# Reshaping a minibinder for a Halorussus MCM protein

A histidine sits on a loop of the target, an MCM OB domain-containing protein from Halorussus, with its backbone available to pair with a binder strand. The starting design, a 65-residue minibinder, lays its fifth strand alongside it. All structures and outcomes here come from computation, not from laboratory measurement.

Target: MSVRSGDLTEKWYEYVYRDRGESVRRFVERYPDERALSVSCERFGHDYQFVRPLLANPDEALRAGKAALGRFLADETDREMRDVYLRVSDLPAESEVALDEIRATHLNELHTTRGVVAETGPLRPKVVRAGFRCAKCEEVTRHVAQPGREFRSHAKCPRCSSVGYLSFAPEASEYVDAREVRVRDPTGETELPVLLEHDLTDAVSDGDEVRIVAIPRANRTDESAVADTWLESVSMECLTDANR

Starting binder: NLVKRETDKDADGRSYTYEEYQISDNEYYYYIYYYDDDGDYDYDDDYEYYYYIVEDGEYYYYYIR

Folding the sequences together gives this model.
């Protein structure tokens, strides 16, 4: 039942970018000051060949969406846009799961949930693409994606093919603002950490009711087989403001 | 499709095998796994798995979940 990345790229191009709406063009003009593109799924939520892969494997589907944007921009402008957040929203009802009902079966899938912000953490820089310097050939490897909360090393130098000689190079890395918040289910006792990046870091405050499009993730500490659940936010809407 | 398989030693002297698979003209998966000095394969401790794409001579790496 999986759809290849190339097939999803064509769907992104067809449904989101080919229309070349004014909002996409304005986003292009403001990049890189604005790096988040809002994408409502209302208009194509009935296409199961697009929606099901997006919900079941958002890592691959969102990566395809970024690739499709790059192809669209190559036809419109000479600018390269690699640091884009696709903030998808208005997902079908089958994506919905209550915060206290998130289980192992939801891990690494795209879901919509709700809660109340119980606590906002400090604003901190987070590496989103790491650079590494090879101790053997001194070349720099760039663009090593750092999704989530754990820093991931890179072993093989693509220039000289050596393994184990790469070290993190802060000067060759890209950072965004990040903030962790805790979101509580208003009808239960479940509270989960939510990682917010870039444009989302200032979107909410303590006490806000929020709707979150998120990917539940498991994070193991040490060698335990038991993991902690956290939410990688894809988009977030403050319902407190919307009600006013 | 497997396009490359190499065995060599890393910076710490551990033997490893590198395998690379090409998915499209510019998309690849690869992983690295290690052996101890006795030649025993040890998947549990030392295993790395990546997806990468090549665009305009630049490499973009993503961790596979």
């Amino acid at each position: 039942m999986s759809v290849r990345s190339g097939d999803l790229t064509e769907k992104w191009y067809e449904y989101v970018y080919r229309d070349r709406g004014e909002s996409v063009r304005r986003f292009v003009e403001r990049y890189p000051d604005e790096r988040a593109l809002s994408v409502s799924c209302e208009r194509f939520g009935h296409d199961y060949q697009f929606v099901r892969p997006l919900l079941a494997n958002p890592d691959e589907a969102l990566r395809a969406g970024k690739a499709a944007l790059g192809r669209f921009l190559a036809d419109e402008t000479d600018r390269e846009m690699r640091d884009v957040y696709l903030r998808v929203s208005d997902l079908p009802a089958e994506s919905e799961v209550a915060l206290d009902e998130i289980r192992a079966t939801h891990l690494n899938e795209l879901h919509t949930t709700r809660g109340v912000v119980a606590e906002t953490g400090p604003l901190r820089p987070k590496v989103v693409r790491a650079g590494f310097r090879c101790a053997k050939c001194e070349e720099v490897t760039r663009h090593v994606a750092q999704p989530g909360r754990e820093f991931r090393s890179h072993a093989k130098c693509p220039r000289c093919s050596s393994v184990g000689y790469l070290s993190f190079a802060p000067e060759a890395s890209e950072y965004v603002d990040a903030r962790e918040v805790r979101v509580r289910d208003p009808t239960g006792e479940t509270e989960l950490p939510v990682l917010l990046e870039h444009d989302l870091t200032d979107a909410v405050s303590d006490g806000d009711e929020v709707r979150i499009v998120a990917i539940p993730r498991a994070n193991r500490t040490d060698e335990s087989a038991v993991a902690d659940t956290w939410l990688e936010s894809v988009s977030m809407e403050c319902l407190t403001d919307a009600n006013r | 499709n497997l396009v490359k398989r190499e065995t060599d030693k890393d910076a710490d002297g551990r033997s490893y095998t590198y395998e690379e698979y090409q998915i499209s003209d510019n998309e690849y998966y690869y992983y690295i796994y290690y052996y101890d000095d006795d030649g025993d394969y040890d998947y549990d401790d030392d295993y790395e798995y990546y997806y990468y794409i090549v665009e305009d001579g630049e490499y973009y790496y993503y961790y596979i979940r």

Mutations always refer to the binder, and each trial is compared with the running best, initially the starting design.

Trial 1. Problem: Binder Y18, on strand 2, rests against target K156, while K9 and I64 have no steady partners. What does K9T/Y18V/I64L do? Solution: Predicted binding is weaker. Valine still reaches K156, but the salt bridge from binder E6 to that lysine disappears. The larger ring may help position the lysine, though the other mutations could contribute.

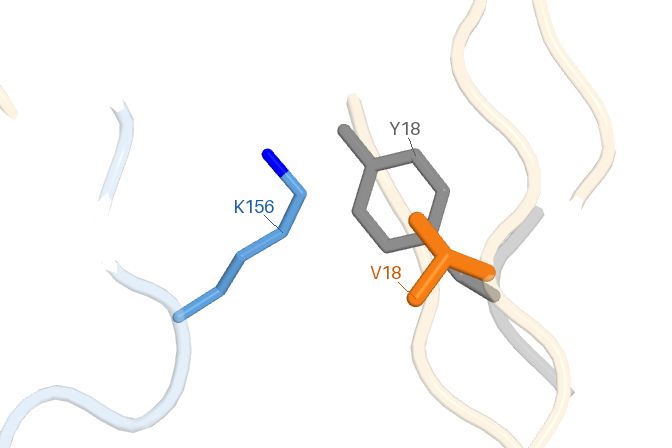
Y18V beside target K156, with the old side chain gray, the new one orange and target residues blue. In every panel, a dashed line is a polar contact in that particular model; the text goes by what most predictions agree on, which may be fewer bonds.

Trial 2. Problem: Binder Y50 hydrogen-bonds to the target's S153 backbone and touches H154, while binder Y60 hydrogen-bonds to target R82 and lies against R82 and H143. How does Y50H/Y60G fare? Solution: The pair weakens predicted binding. The pose shifts, with the new histidine against target H154 and A155 and the glycine only grazing H143 and A145. Losing the Y60 ring is a plausible cause.

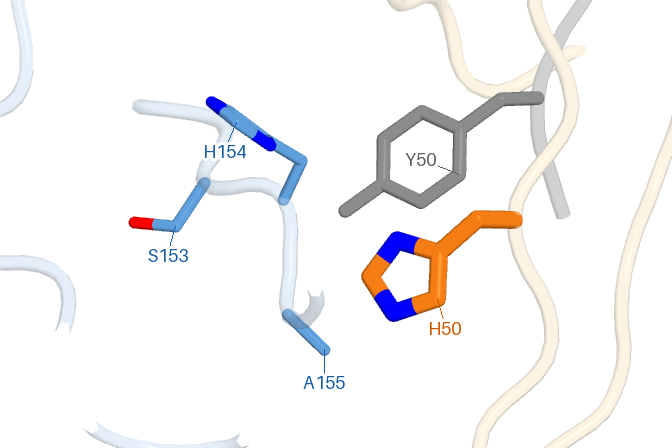
Y50H with target S153, H154 and A155.

Trial 3. Problem: What happens when Y60T alone replaces that strand 5 tyrosine beside target R82 and H143? Solution: Predicted binding is much weaker, and the binder cannot be placed reliably. Threonine keeps a hydroxyl but probably lacks the reach and flat surface that suit arginine and histidine neighbors.

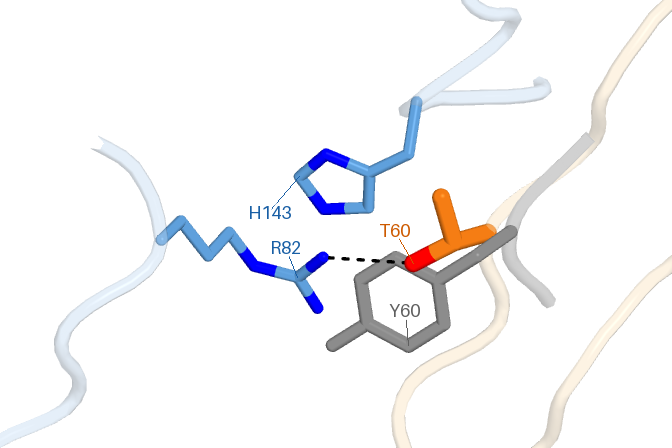
Y60T with target R82 and H143.

Trial 4. Problem: On strand 4, binder E48 brushes target A155, and binder Y51 leans on target R63. What comes of E48W/Y51E? Solution: The result is weaker predicted binding. Tryptophan finds no lasting partner, and the new glutamate hardly reaches R63. An opposite charge may be a poor substitute for a ring lying against this arginine.

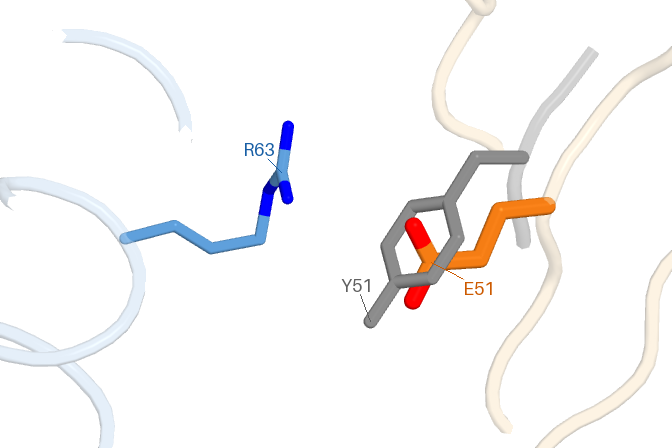
Y51E with target R63.

Trial 5. Problem: Binder Y16 covers target V163, and binder Y60 meets target R82 and H143. What if Y16D/Y60E makes both acidic? Solution: Predicted binding becomes far weaker. No trustworthy pose emerges, so new contacts cannot be read, but the loss of aromatic packing would fit the earlier changes at position 60.

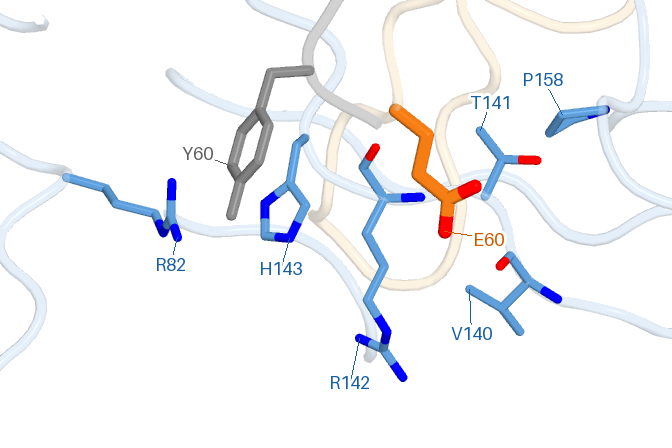
Y60E laid onto the earlier design's pose, with target residues including R82, R142 and H143.

Trial 6. Problem: Binder A11, in a loop, forms a backbone hydrogen bond with target V163 and nestles against G164 and Y165. How does A11I/Y51Q, which also replaces the ring on target R63, turn out? Solution: It gives weaker predicted binding. Isoleucine preserves the loop's contacts, whereas glutamine loses touch with the target, making position 51 the likelier cause.

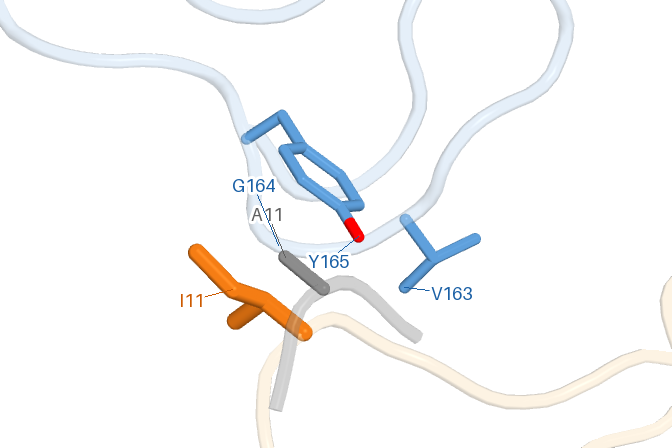
A11I with target V163, G164 and Y165.

Trial 7. Problem: Binder Y16 sits on target V163, and binder I32, on strand 3, skims target A155, K156 and V163. What is the effect of Y16M/I32Y? Solution: Binding is predicted to be weaker. The pose is uncertain, so contacts cannot explain the result.

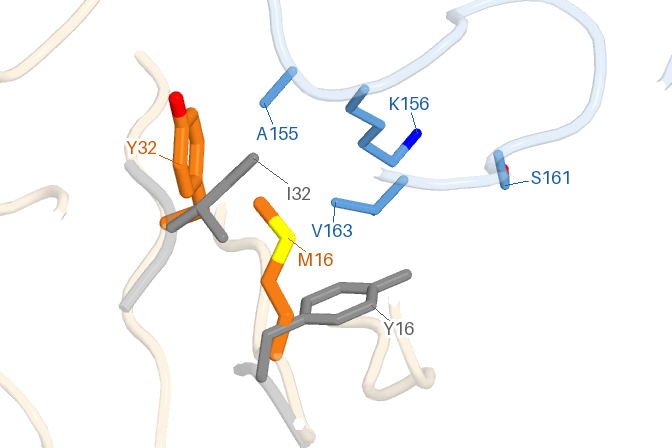
I32Y and Y16M with target A155, K156, S161 and V163.

Trial 8. Problem: Binder E55, on strand 4, forms a salt bridge with target R82, while binder N1 and Y35 make no steady contact. What follows from N1Q/Y35D/E55Q? Solution: Predicted binding comes out weaker, so the starting design remains the running best. In a shifted pose, Q55 hydrogen-bonds to the target's R63 backbone, and binder Y51 leaves that arginine. The rearrangement may matter more than the missing salt bridge.

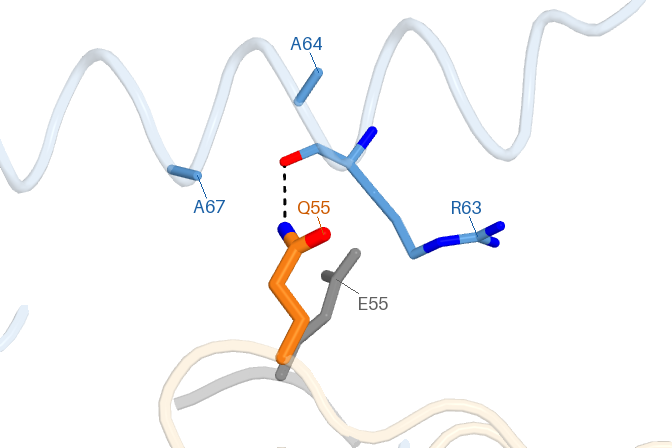
E55Q with target R63, A64 and A67, the old binder laid onto the new pose.

Trial 9. Problem: Binder Y63, on strand 5, touches target R152, and binder Y49 has no regular partner. Where does Y49E/Y63P lead? Solution: Predicted binding is stronger, and both mutations carry forward. Proline fits against target A145, P147 and R152. Binder E49 stays unengaged, but its neighbor E48 gains a hydrogen bond to the target's A155 backbone. The compact, rigid proline may suit these loops, although neither mutation is tested alone.

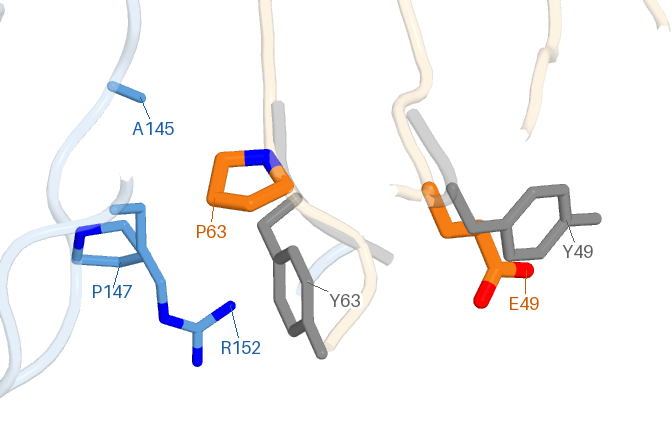
Y63P and Y49E with target A145, P147 and R152.

Trial 10. Problem: Binder Y50 now contacts target V144 and the S153 backbone, binder Y59 grazes target R142 and H143, and binder N26 lies free in a loop. What does N26D/Y50T/Y59R change? Solution: Stronger predicted binding makes this the running best. R59 rests on target P158, and binder P63 trades target P147 for V144, while D26 and T50 make no steady contact. The Y50 contacts appear dispensable here, but the source of the gain is unclear.

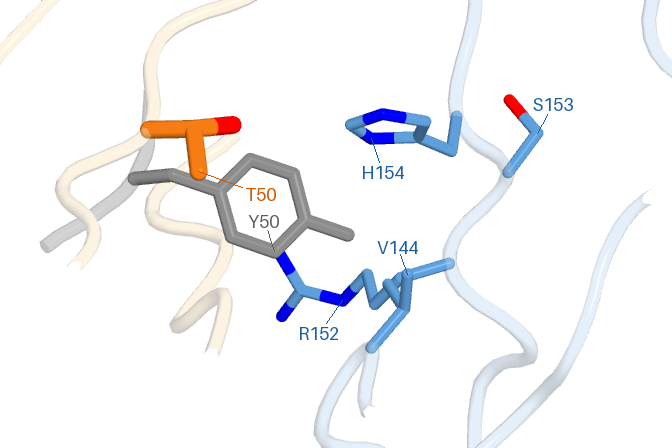
Y50T with target V144, R152, S153 and H154.

Trial 11. Problem: Binder Y61 pairs its backbone with target H143 and A145 and sets its ring against T141, V144 and H154. Binder D56 just reaches target R82. How does D56W/Y61T compare? Solution: Predicted binding weakens. Threonine keeps the backbone pairing and V144 but gives up T141 and H154, and tryptophan merely brushes target A74. The ring probably supplies packing that strand pairing cannot replace.

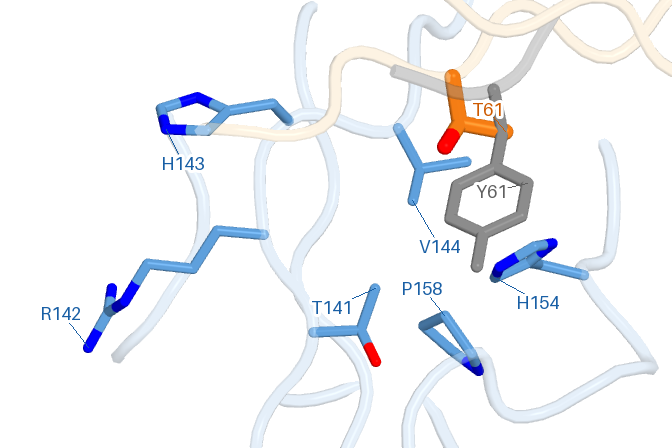
Y61T with target residues including T141, H143, V144 and H154.

Trial 12. Problem: Binder E55 still forms its salt bridge with target R82. What happens with the nonpolar substitution E55I? Solution: This single mutation strengthens predicted binding and joins the running best. The pose shifts, placing isoleucine against G70 and R71 on a target helix. Binder D26 gains a salt bridge to target R71, and binder E27 hydrogen-bonds to target T9. Glycine leaves an open patch on a helix, which a branched hydrophobic side chain likely covers better than glutamate or glutamine.

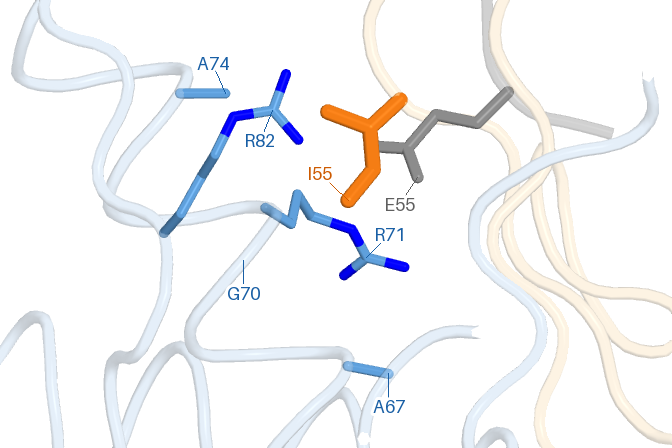
E55I with target A67, G70, R71, A74 and R82.

Trial 13. Problem: Binder I23, on strand 2, lightly touches target S2, V3, S5 and G6, while binder V54 has no steady partner. What does I23L/V54I do? Solution: Predicted binding is essentially unchanged, and the running best stays. Leucine skims S5 and G6, and I54 remains out of contact, as might be expected of conservative swaps at the rim.

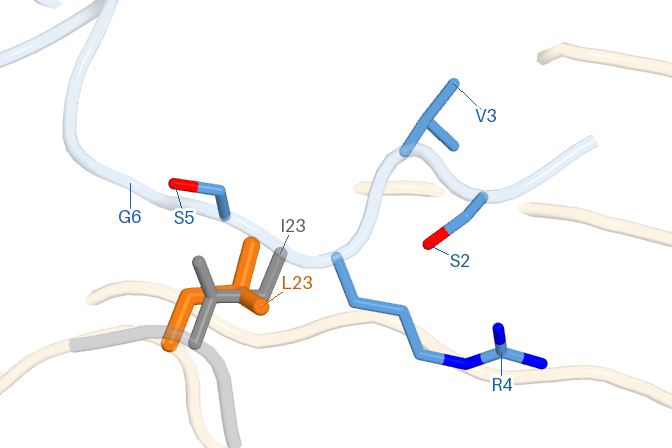
I23L with target S2, V3, R4, S5 and G6.

Trial 14. Problem: Binder E48 hydrogen-bonds to the target's A155 backbone, binder R59 now only grazes target R142, H143 and P158, and binder I64 lies against target R63. How does E48L/R59W/I64E fare? Solution: Far weaker binding is predicted. Tryptophan settles on P158 and E64 makes a backbone hydrogen bond with target R152, but leucine cannot keep the A155 bond, and position 64 leaves R63. The pose shifts, breaking binder D26's bridge to target R71 and binder E27's hold on target T9. These losses probably add up, with no single mutation clearly responsible.

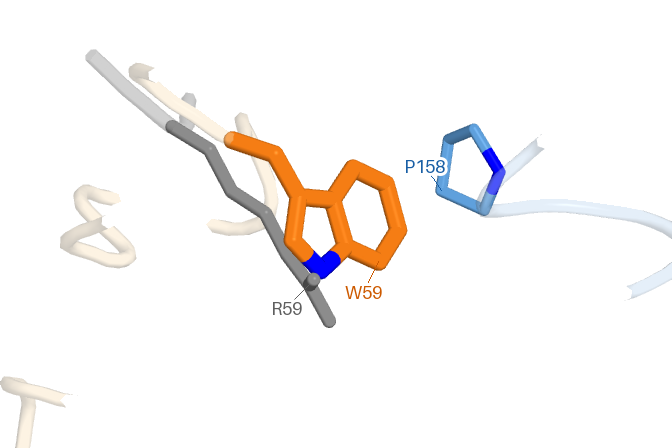
R59W with target P158.

Trial 15. Problem: Binder Y18 rests on target K156, binder I55 on target G70 and R71, and binder P63 on target V144, A145 and R152. What results from Y18V/I55E/P63Q? Solution: Predicted binding is weaker. The pose moves and E55 regains target R82, but it and binder D56 sit near the like-charged target E80. Glutamine keeps only the backbone bond to R152, and although valine still touches K156, the salt bridges from binder E6 and D26 vanish. Lost packing and charge repulsion may both contribute.

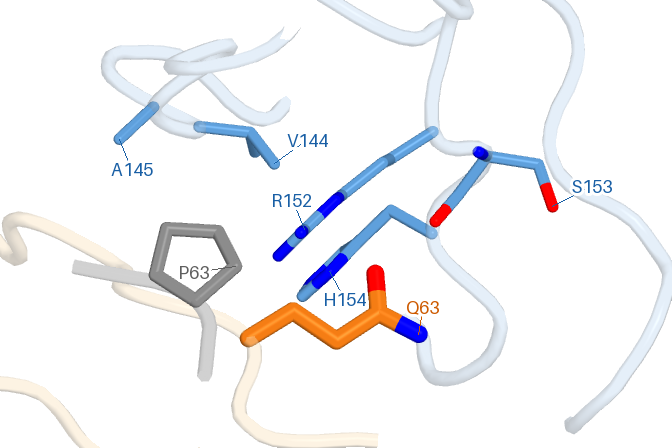
P63Q with target V144, A145, R152, S153 and H154.

The overall best is the design from trial 12, carrying N26D/Y49E/Y50T/E55I/Y59R/Y63P. Its predicted binding is much stronger than that of the start, and its interface is modelled with confidence.

Final binder: NLVKRETDKDADGRSYTYEEYQISDDEYYYYIYYYDDDGDYDYDDDYEETYYIVIDGERYYYPIR

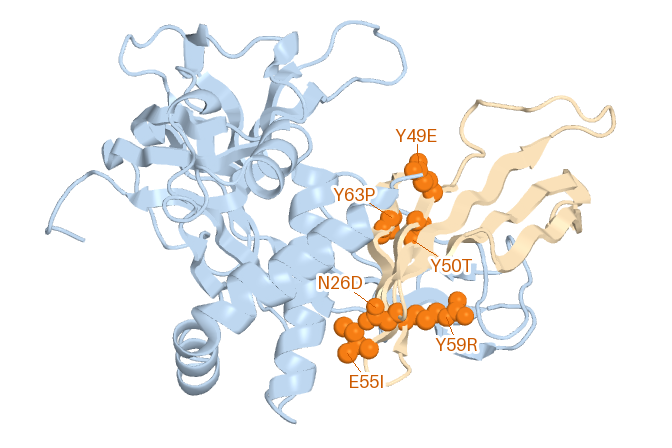
The final complex, with the target pale blue, the binder pale orange and side chains that differ from the start as orange spheres.

What does this target want? The predictions favor a binder strand paired with the backbone of target H143 and A145, with tyrosines at binder positions 60 and 61 and, on less direct evidence, proline at 63. Along the target helix, they favor tyrosine at binder position 51 against R63 and a hydrophobic isoleucine at 55 against G70 and R71, with acidic binder residues at 26 and 27 meeting that same R71.

Elsewhere, the favored design keeps binder E6 and Y18 on target K156, binder A11 and Y16 on target V163, and binder E48 on the target's A155 backbone. The predictions argue against swapping the rings at binder positions 51, 60 and 61 for small or polar side chains, most directly at 60, and against choosing a salt bridge over nonpolar packing at 55.